# Mutating a minibinder against a DUF1579 domain-containing protein

The target is a DUF1579 domain-containing protein from Bacteroidota.

Target sequence: MKLIIKYLFLIFSLSPLMDYAQKTSIEFESNGRTQEETKKNPFEKFIGEWTLKNDDWTHNWGNGTEKLKIPNHHTISKEINTSNSLLSIIDGPQPNGHIFWSYNPNTSEIYHLSSFGSIRAGNGKGTINANGDVKLKLSFEGEPKGTYRIYNYKWINDNEYHMKSVQFSKKDIPTGQFYEGVFIRIKK

Starting binder sequence: GDRRILGEAPVDDNKTVAHVEMPDEDDPDKTDRHLFLLDKDGKVIKQQKLPPNLKVTPQVIREFLYPP

Computed backbone of the complex, before any changes:
Amino acid sequence: MKLIIKYLFLIFSLSPLMDYAQKTSIEFESNGRTQEETKKNPFEKFIGEWTLKNDDWTHNWGNGTEKLKIPNHHTISKEINTSNSLLSIIDGPQPNGHIFWSYNPNTSEIYHLSSFGSIRAGNGKGTINANGDVKLKLSFEGEPKGTYRIYNYKWINDNEYHMKSVQFSKKDIPTGQFYEGVFIRIKK
Amino acid sequence: GDRRILGEAPVDDNKTVAHVEMPDEDDPDKTDRHLFLLDKDGKVIKQQKLPPNLKVTPQVIREFLYPP
Repeated sequence: MKLIIKYLFLIFSLSPLMDYAQKTSIEFESNGRTQEETKKNPFEKFIGEWTLKNDDWTHNWGNGTEKLKIPNHHTISKEINTSNSLLSIIDGPQPNGHIFWSYNPNTSEIYHLSSFGSIRAGNGKGTINANGDVKLKLSFEGEPKGTYRIYNYKWINDNEYHMKSVQFSKKDIPTGQFYEGVFIRIKK
Repeated sequence: GDRRILGEAPVDDNKTVAHVEMPDEDDPDKTDRHLFLLDKDGKVIKQQKLPPNLKVTPQVIREFLYPP
């Protein structure tokens, strides 16, 4: 073999399959934020450590779906300095990297800035709803000009979320490329 | 048309990674390096422009083949 297929993004390691789903709802936030010891961080459900459920990963580069086993995915997500941010560190097999997430309380938008390995750098913005589901529009340096990816993070329960990334052309047409996985919380 | 193949390596029986030099989209006097993933018919199924001066190593190829 051959190059070993690897993953990133929250994410990383070795195998894959697809469905594109979007659901966003920005719902009420209780203005009854009391002065408990903490402000509500919109990313609160993501705080913790994560791996791929059953080591399963799915991708399609446009010519067929591949399923891979990606052992030892490890994401550590933690609050940084404010209740409006999250740092995710992907420290597993290759490629390793990080994501800085920020929430703008003035617009209710979230921002994403990421770097993985030596060739992947991404940025963009999106929304987070009251359930904690995230939808992002991201661009990655060096991908074909005008293309972008829509990421959906959908909570299955408090300890599991599904992430799916679908690529679009500059004409807003799906290219057929996608990847996805289900992430489970590692016990605290 | 103005591609120059700098190197190739098989990924598996059905896919090949190619390291390609080609003209910059915005400045025809410049060249950029890319990684292409090719199927068995030579169709480009994935493409990534590389940072300037990055050496292509097995690790870089693994990073290219895996989604972020």

None of these binders has been made or tested, so every structure and binding effect is a computed prediction.

## 1. Lys49 to Gln

Mutating binder Lys49 to Gln, in strand 4, leaves the ranking about the same, and the starting sequence remains the working design. Both residues lie against target Gly142 and form a backbone-to-backbone hydrogen bond with it, which requires no side-chain charge.

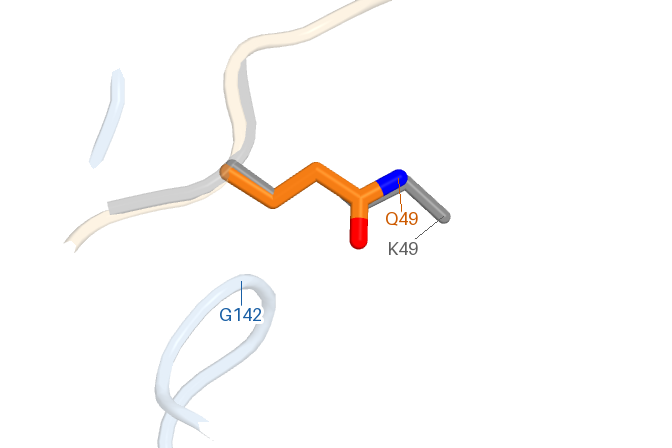
Lys49 to Gln beside target Gly142, with the old side chain gray, the new one orange and the target blue. Here and below, any dashes link polar atoms that lie close in one sampled model; the text follows the consensus of the predictions, so the two can differ.

## 2. Lys49 to Ser

Changing binder Lys49 to Ser ranks worse, so lysine stays. Serine keeps the contacts with target Gly142 and even adds a hydrogen bond, while binder Glu63 loses touch with target Pro95. Since glutamine is tolerated, length may matter, but the local contacts do not explain the decline.

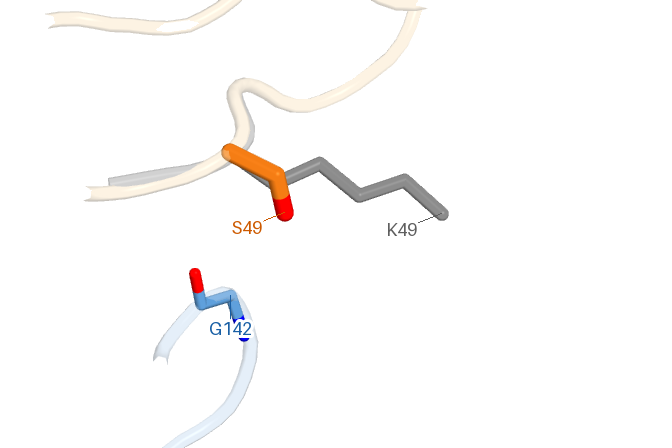
Lys49 to Ser beside target Gly142.

## 3. Pro68 to Met

At the binder's C-terminus, Pro68 to Met is computed to be neutral and is not kept. Methionine preserves the contact with target Phe116 and the backbone hydrogen bond to target Tyr179, but leaves target Arg120. A longer hydrophobic chain alone seems to offer little.

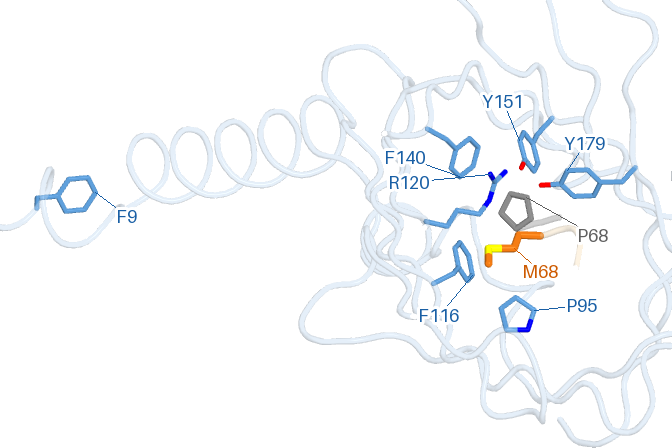
Pro68 to Met among target residues including Phe116, Arg120 and Tyr179.

## 4. Ile45 to Val and Glu63 to Tyr

With binder Ile45 to Val in strand 4 and Glu63 to Tyr in the helix, the modelled interface deteriorates, and both are discarded. Valine retains isoleucine's contacts and also meets target Trp61. Tyrosine still touches target Pro95, Gly117 and Ile119, but loses glutamate's hydrogen bonds to target Ser118. That loss is a plausible cause, although neither mutation is tried alone.

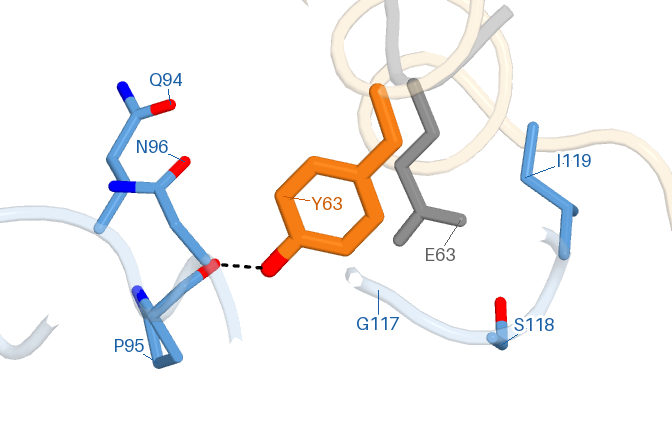
Glu63 to Tyr near target Pro95, Gly117, Ser118 and Ile119.

## 5. Val11 to Ile

Binder Val11 to Ile, in strand 1, ranks level with the working design and is left out. Neither residue makes lasting contact with the target, so the extra carbon presumably has nothing there to engage.

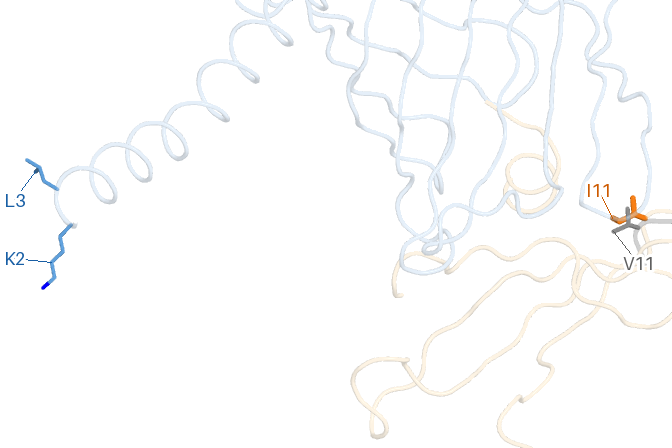
Val11 to Ile with target Lys2 and Leu3.

## 6. Pro67 to Tyr

In the binder's terminal loop, Pro67 to Tyr makes little difference to the ranking, and proline stays. Proline rests against target Trp57, Trp61 and Tyr179. Tyrosine instead meets target Gln94, Pro95, Phe116 and Gly117 and hydrogen-bonds to target Asn96, apparently trading one patch for another of similar value.

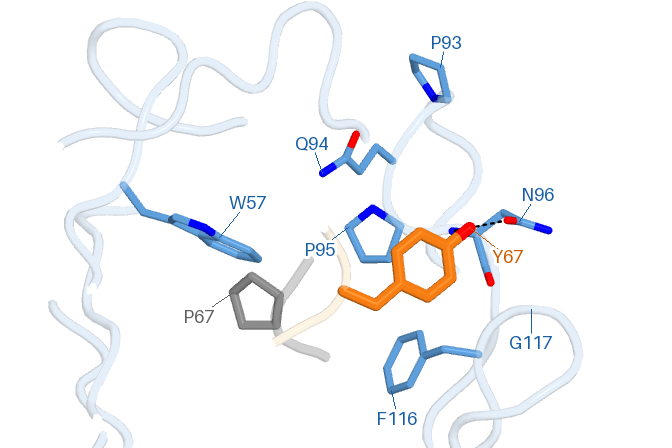
Pro67 to Tyr among target residues including Trp57, Pro95, Asn96 and Phe116.

## 7. Gln59 to Asp

Gln59 to Asp, in the binder's helix, is computed to be neutral and is not adopted. Glutamine only grazes target Gln94, and the shorter aspartate has no persistent partner, so little seems to be at stake.

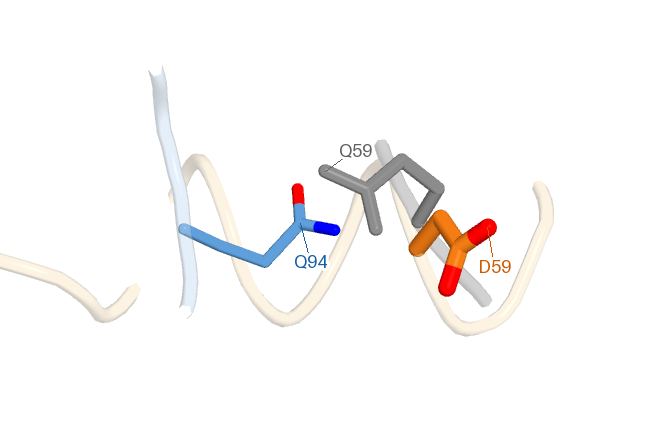
Gln59 to Asp beside target Gln94.

## 8. Leu54 to Lys and Ile61 to Val

The variant combining binder Leu54 to Lys and Ile61 to Val ranks far worse and is rejected. In the working design, loop residue Leu54 touches target Ser118, while helix residue Ile61 has no stable target contact. The variant cannot be placed reliably, so its contacts are unknown. Changing two hydrophobic residues might disturb the binder's own fold.

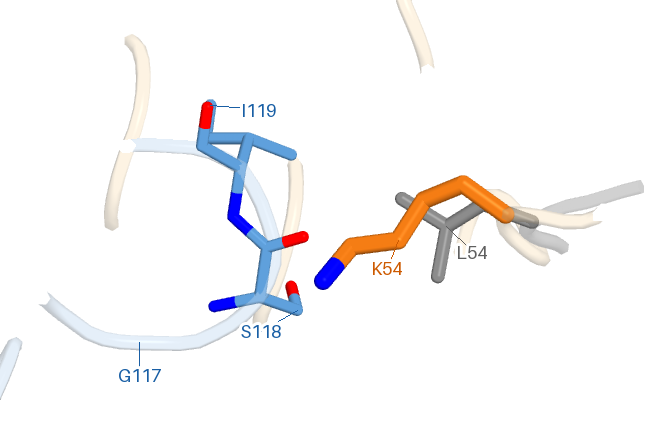
Leu54 to Lys, overlaid on the working design's pose, near target Gly117, Ser118 and Ile119.

## 9. Leu37 to Phe and Tyr66 to Glu

Together, binder Leu37 to Phe in strand 3 and Tyr66 to Glu in the terminal loop are computed to be unfavorable, and neither is kept. Both positions touch the target only lightly before and after. Elsewhere, the salt bridge between binder Lys15 and target Glu66 disappears. This loss, or the exchange of a ring for a charge, may contribute, but the mutations' effects cannot be separated.

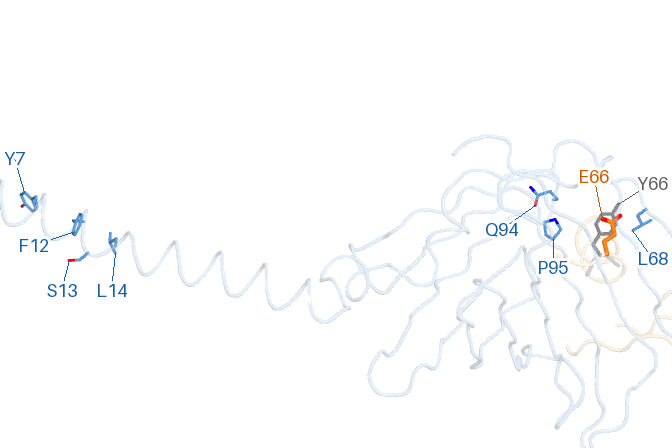
Tyr66 to Glu among target residues including Leu68, Gln94 and Pro95.

## 10. Glu25 to Phe and Tyr66 to Phe

When the binder's loops carry Glu25 to Phe and Tyr66 to Phe, the modelled interface deteriorates sharply, and the pair is dropped. Beforehand, Glu25 brushes target Lys145, and Tyr66 brushes target Gln94 and Pro95. No trustworthy bound structure emerges afterward, and such faint contacts do not explain so large an effect.

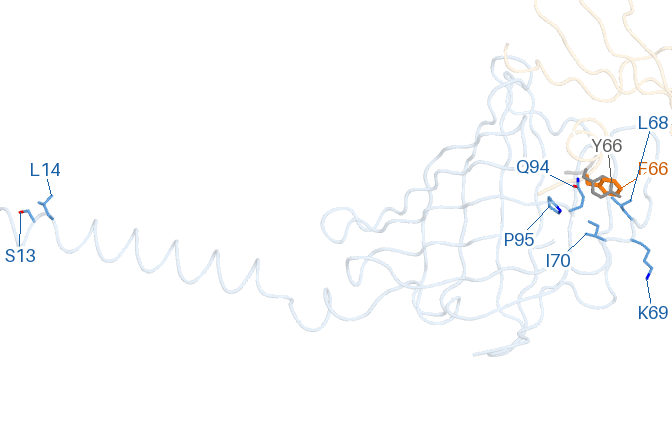
Tyr66 to Phe with target residues including Leu68, Ile70, Gln94 and Pro95.

## 11. Asp12 to Met

Binder Asp12 to Met, in strand 1, ranks about the same, so aspartate remains. Neither side chain engages the target consistently, which may be why removing the charge matters little.

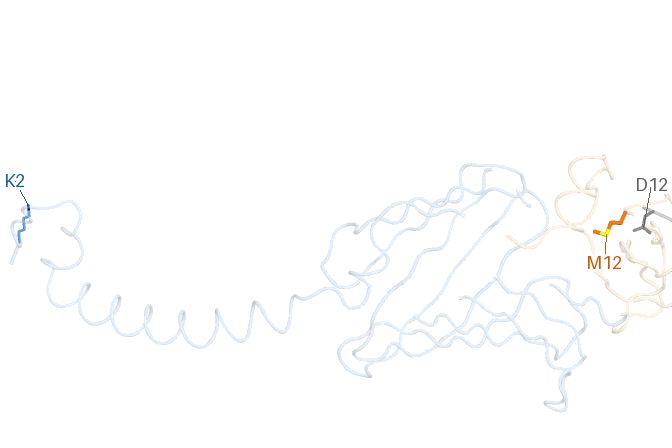
Asp12 to Met with target Lys2.

## 12. Pro68 to Phe

Binder Pro68 to Phe ranks better and enters the working design. Phenylalanine keeps contact with target Phe116 and Arg120 and adds packing against target Pro95 and Tyr179, while its backbone hydrogen bond moves from Tyr179 to Arg120. Because methionine brings no gain here, a broad, flat ring probably suits this aromatic-rich pocket better than a flexible chain does.

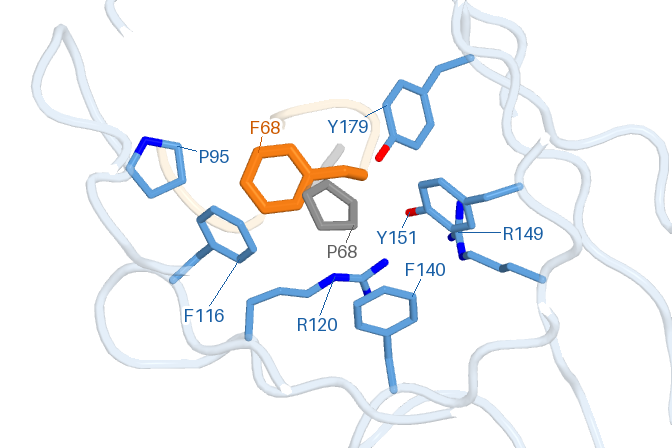
Pro68 to Phe among target residues including Pro95, Phe116, Arg120 and Tyr179.

## 13. Asp32 to Asn and Ile45 to Gly

With binder Asp32 to Asn and Ile45 to Gly, the modelled interface improves, and both are carried forward. Position 32, in strand 3, has no lasting target contact in either form. Glycine gives up isoleucine's packing against target Trp61 and Asn63 but keeps the backbone hydrogen bond to target Gln177.

Next door, binder Lys46 gains a backbone-to-backbone hydrogen bond with target Trp61. Removing the side chain may let the backbones approach in a way that branched isoleucine and valine do not, although Asn32 could share the credit. Binder Asp12 also comes close to the like-charged target Glu66.

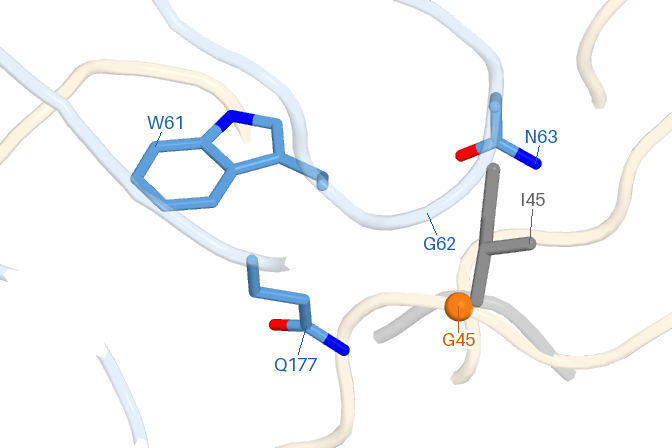
Ile45 to Gly near target Trp61, Gly62, Asn63 and Gln177.

## 14. Lys46 to Val

Lys46 to Val, in binder strand 4, is computed to be favorable and joins the working design. Both residues lie against target Trp61 and pair with its backbone. The differences appear elsewhere: binder Glu63 and Phe64 gain backbone hydrogen bonds to target Arg120, and Phe64 also to target Trp61, while binder Glu63 and Pro67 lose some packing. Valine favors strand conformations and may steady this segment.

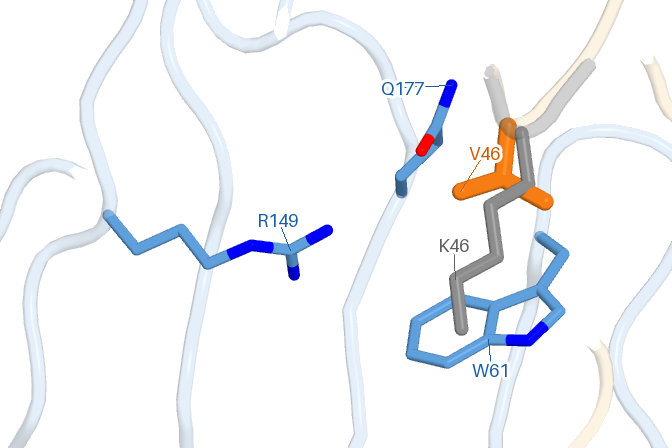
Lys46 to Val near target Trp61, Arg149 and Gln177.

## 15. Asp12 to Asn and Tyr66 to Phe

Pairing binder Asp12 to Asn with Tyr66 to Phe leaves the ranking essentially unchanged, and neither is retained. Asparagine removes the like-charge encounter with target Glu66, and phenylalanine keeps tyrosine's present contacts with target Leu68, Ile70 and Gln94. Either both effects are small or they cancel.

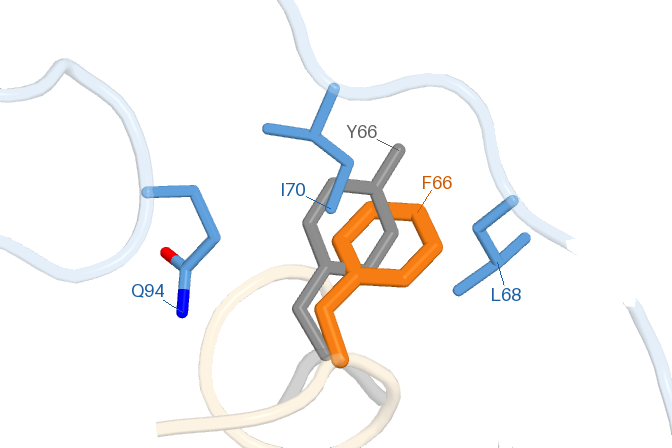
Tyr66 to Phe beside target Leu68, Ile70 and Gln94.

## 16. Tyr66 to Phe

Alone, binder Tyr66 to Phe is computed to be neutral, and tyrosine stays. Either ring rests against target Leu68, Ile70 and Gln94, so the hydroxyl appears dispensable. This suggests that the repulsion at binder Asp12 costs little. It also casts suspicion on Glu25 to Phe in variant 10, although that variant has a different background.

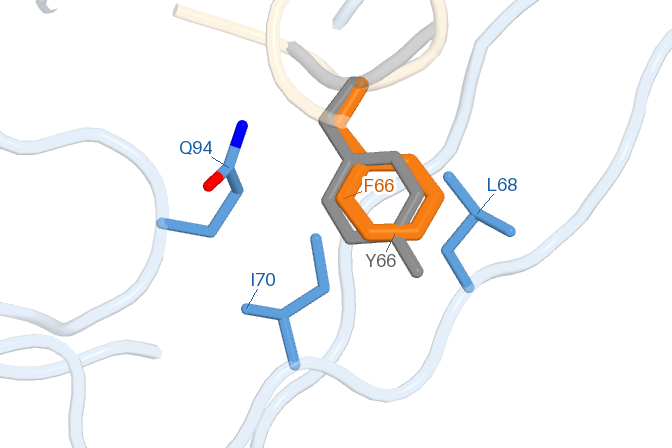
Tyr66 to Phe with target Leu68, Ile70 and Gln94.

## 17. Leu50 to Arg

Binder Leu50 to Arg, in the loop after strand 4, ranks far worse and is rejected. Leucine only skims target Ile119, and the variant has no dependable placement on the target. That slight contact cannot explain the drop, but a long, charged side chain may disrupt packing within the binder.

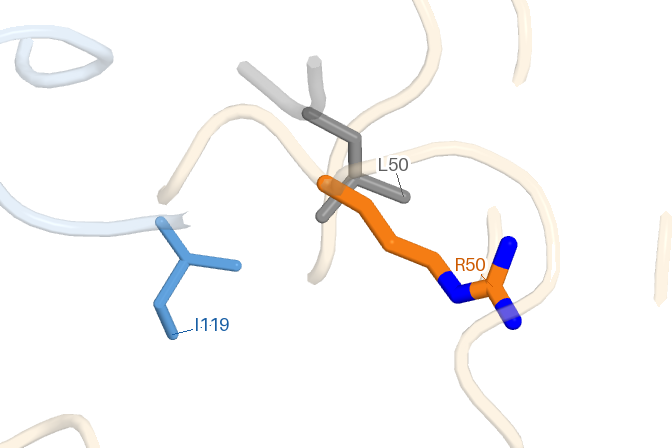
Leu50 to Arg with target Ile119.

## The final design and the target's preferences

The best design overall is variant 14, which carries Asp32 to Asn, Ile45 to Gly, Lys46 to Val and Pro68 to Phe. It ranks far better than the start, and its interface is predicted with confidence.

Final binder sequence: GDRRILGEAPVDDNKTVAHVEMPDEDDPDKTNRHLFLLDKDGKVGVQQKLPPNLKVTPQVIREFLYPF

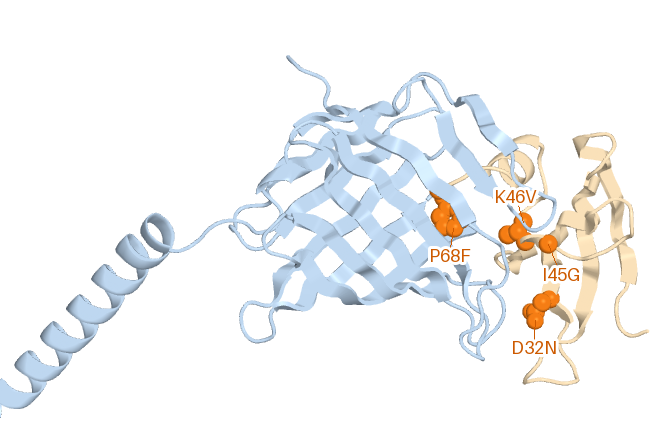
The final complex, with the target pale blue, the binder pale orange and side chains that differ from the start as orange spheres.

The predictions favor a binder whose strand 4 holds the target through backbone hydrogen bonds, from positions 45, 46 and 49 to target Gln177, Trp61 and Gly142, respectively. They favor glycine at 45 (tried only alongside Asn32), valine at 46, and lysine or glutamine rather than serine at 49.

At the binder's C-terminus, they favor an aromatic ring at 68, which ends up among target Trp61, Phe116, Arg120, Phe140, Arg149 and Tyr179. Tyrosine or phenylalanine serves at binder position 66, and proline suffices at 67. Binder Glu63 hydrogen-bonds to target Ser118, while binder Lys15 and Asp26 form salt bridges with target Glu66 and Lys145.

The predictions argue strongly against arginine at binder position 50. With less certainty, because the mutations come in pairs, they also discourage phenylalanine at 25 or 37, lysine at 54, valine at 61, tyrosine at 63 and glutamate at 66.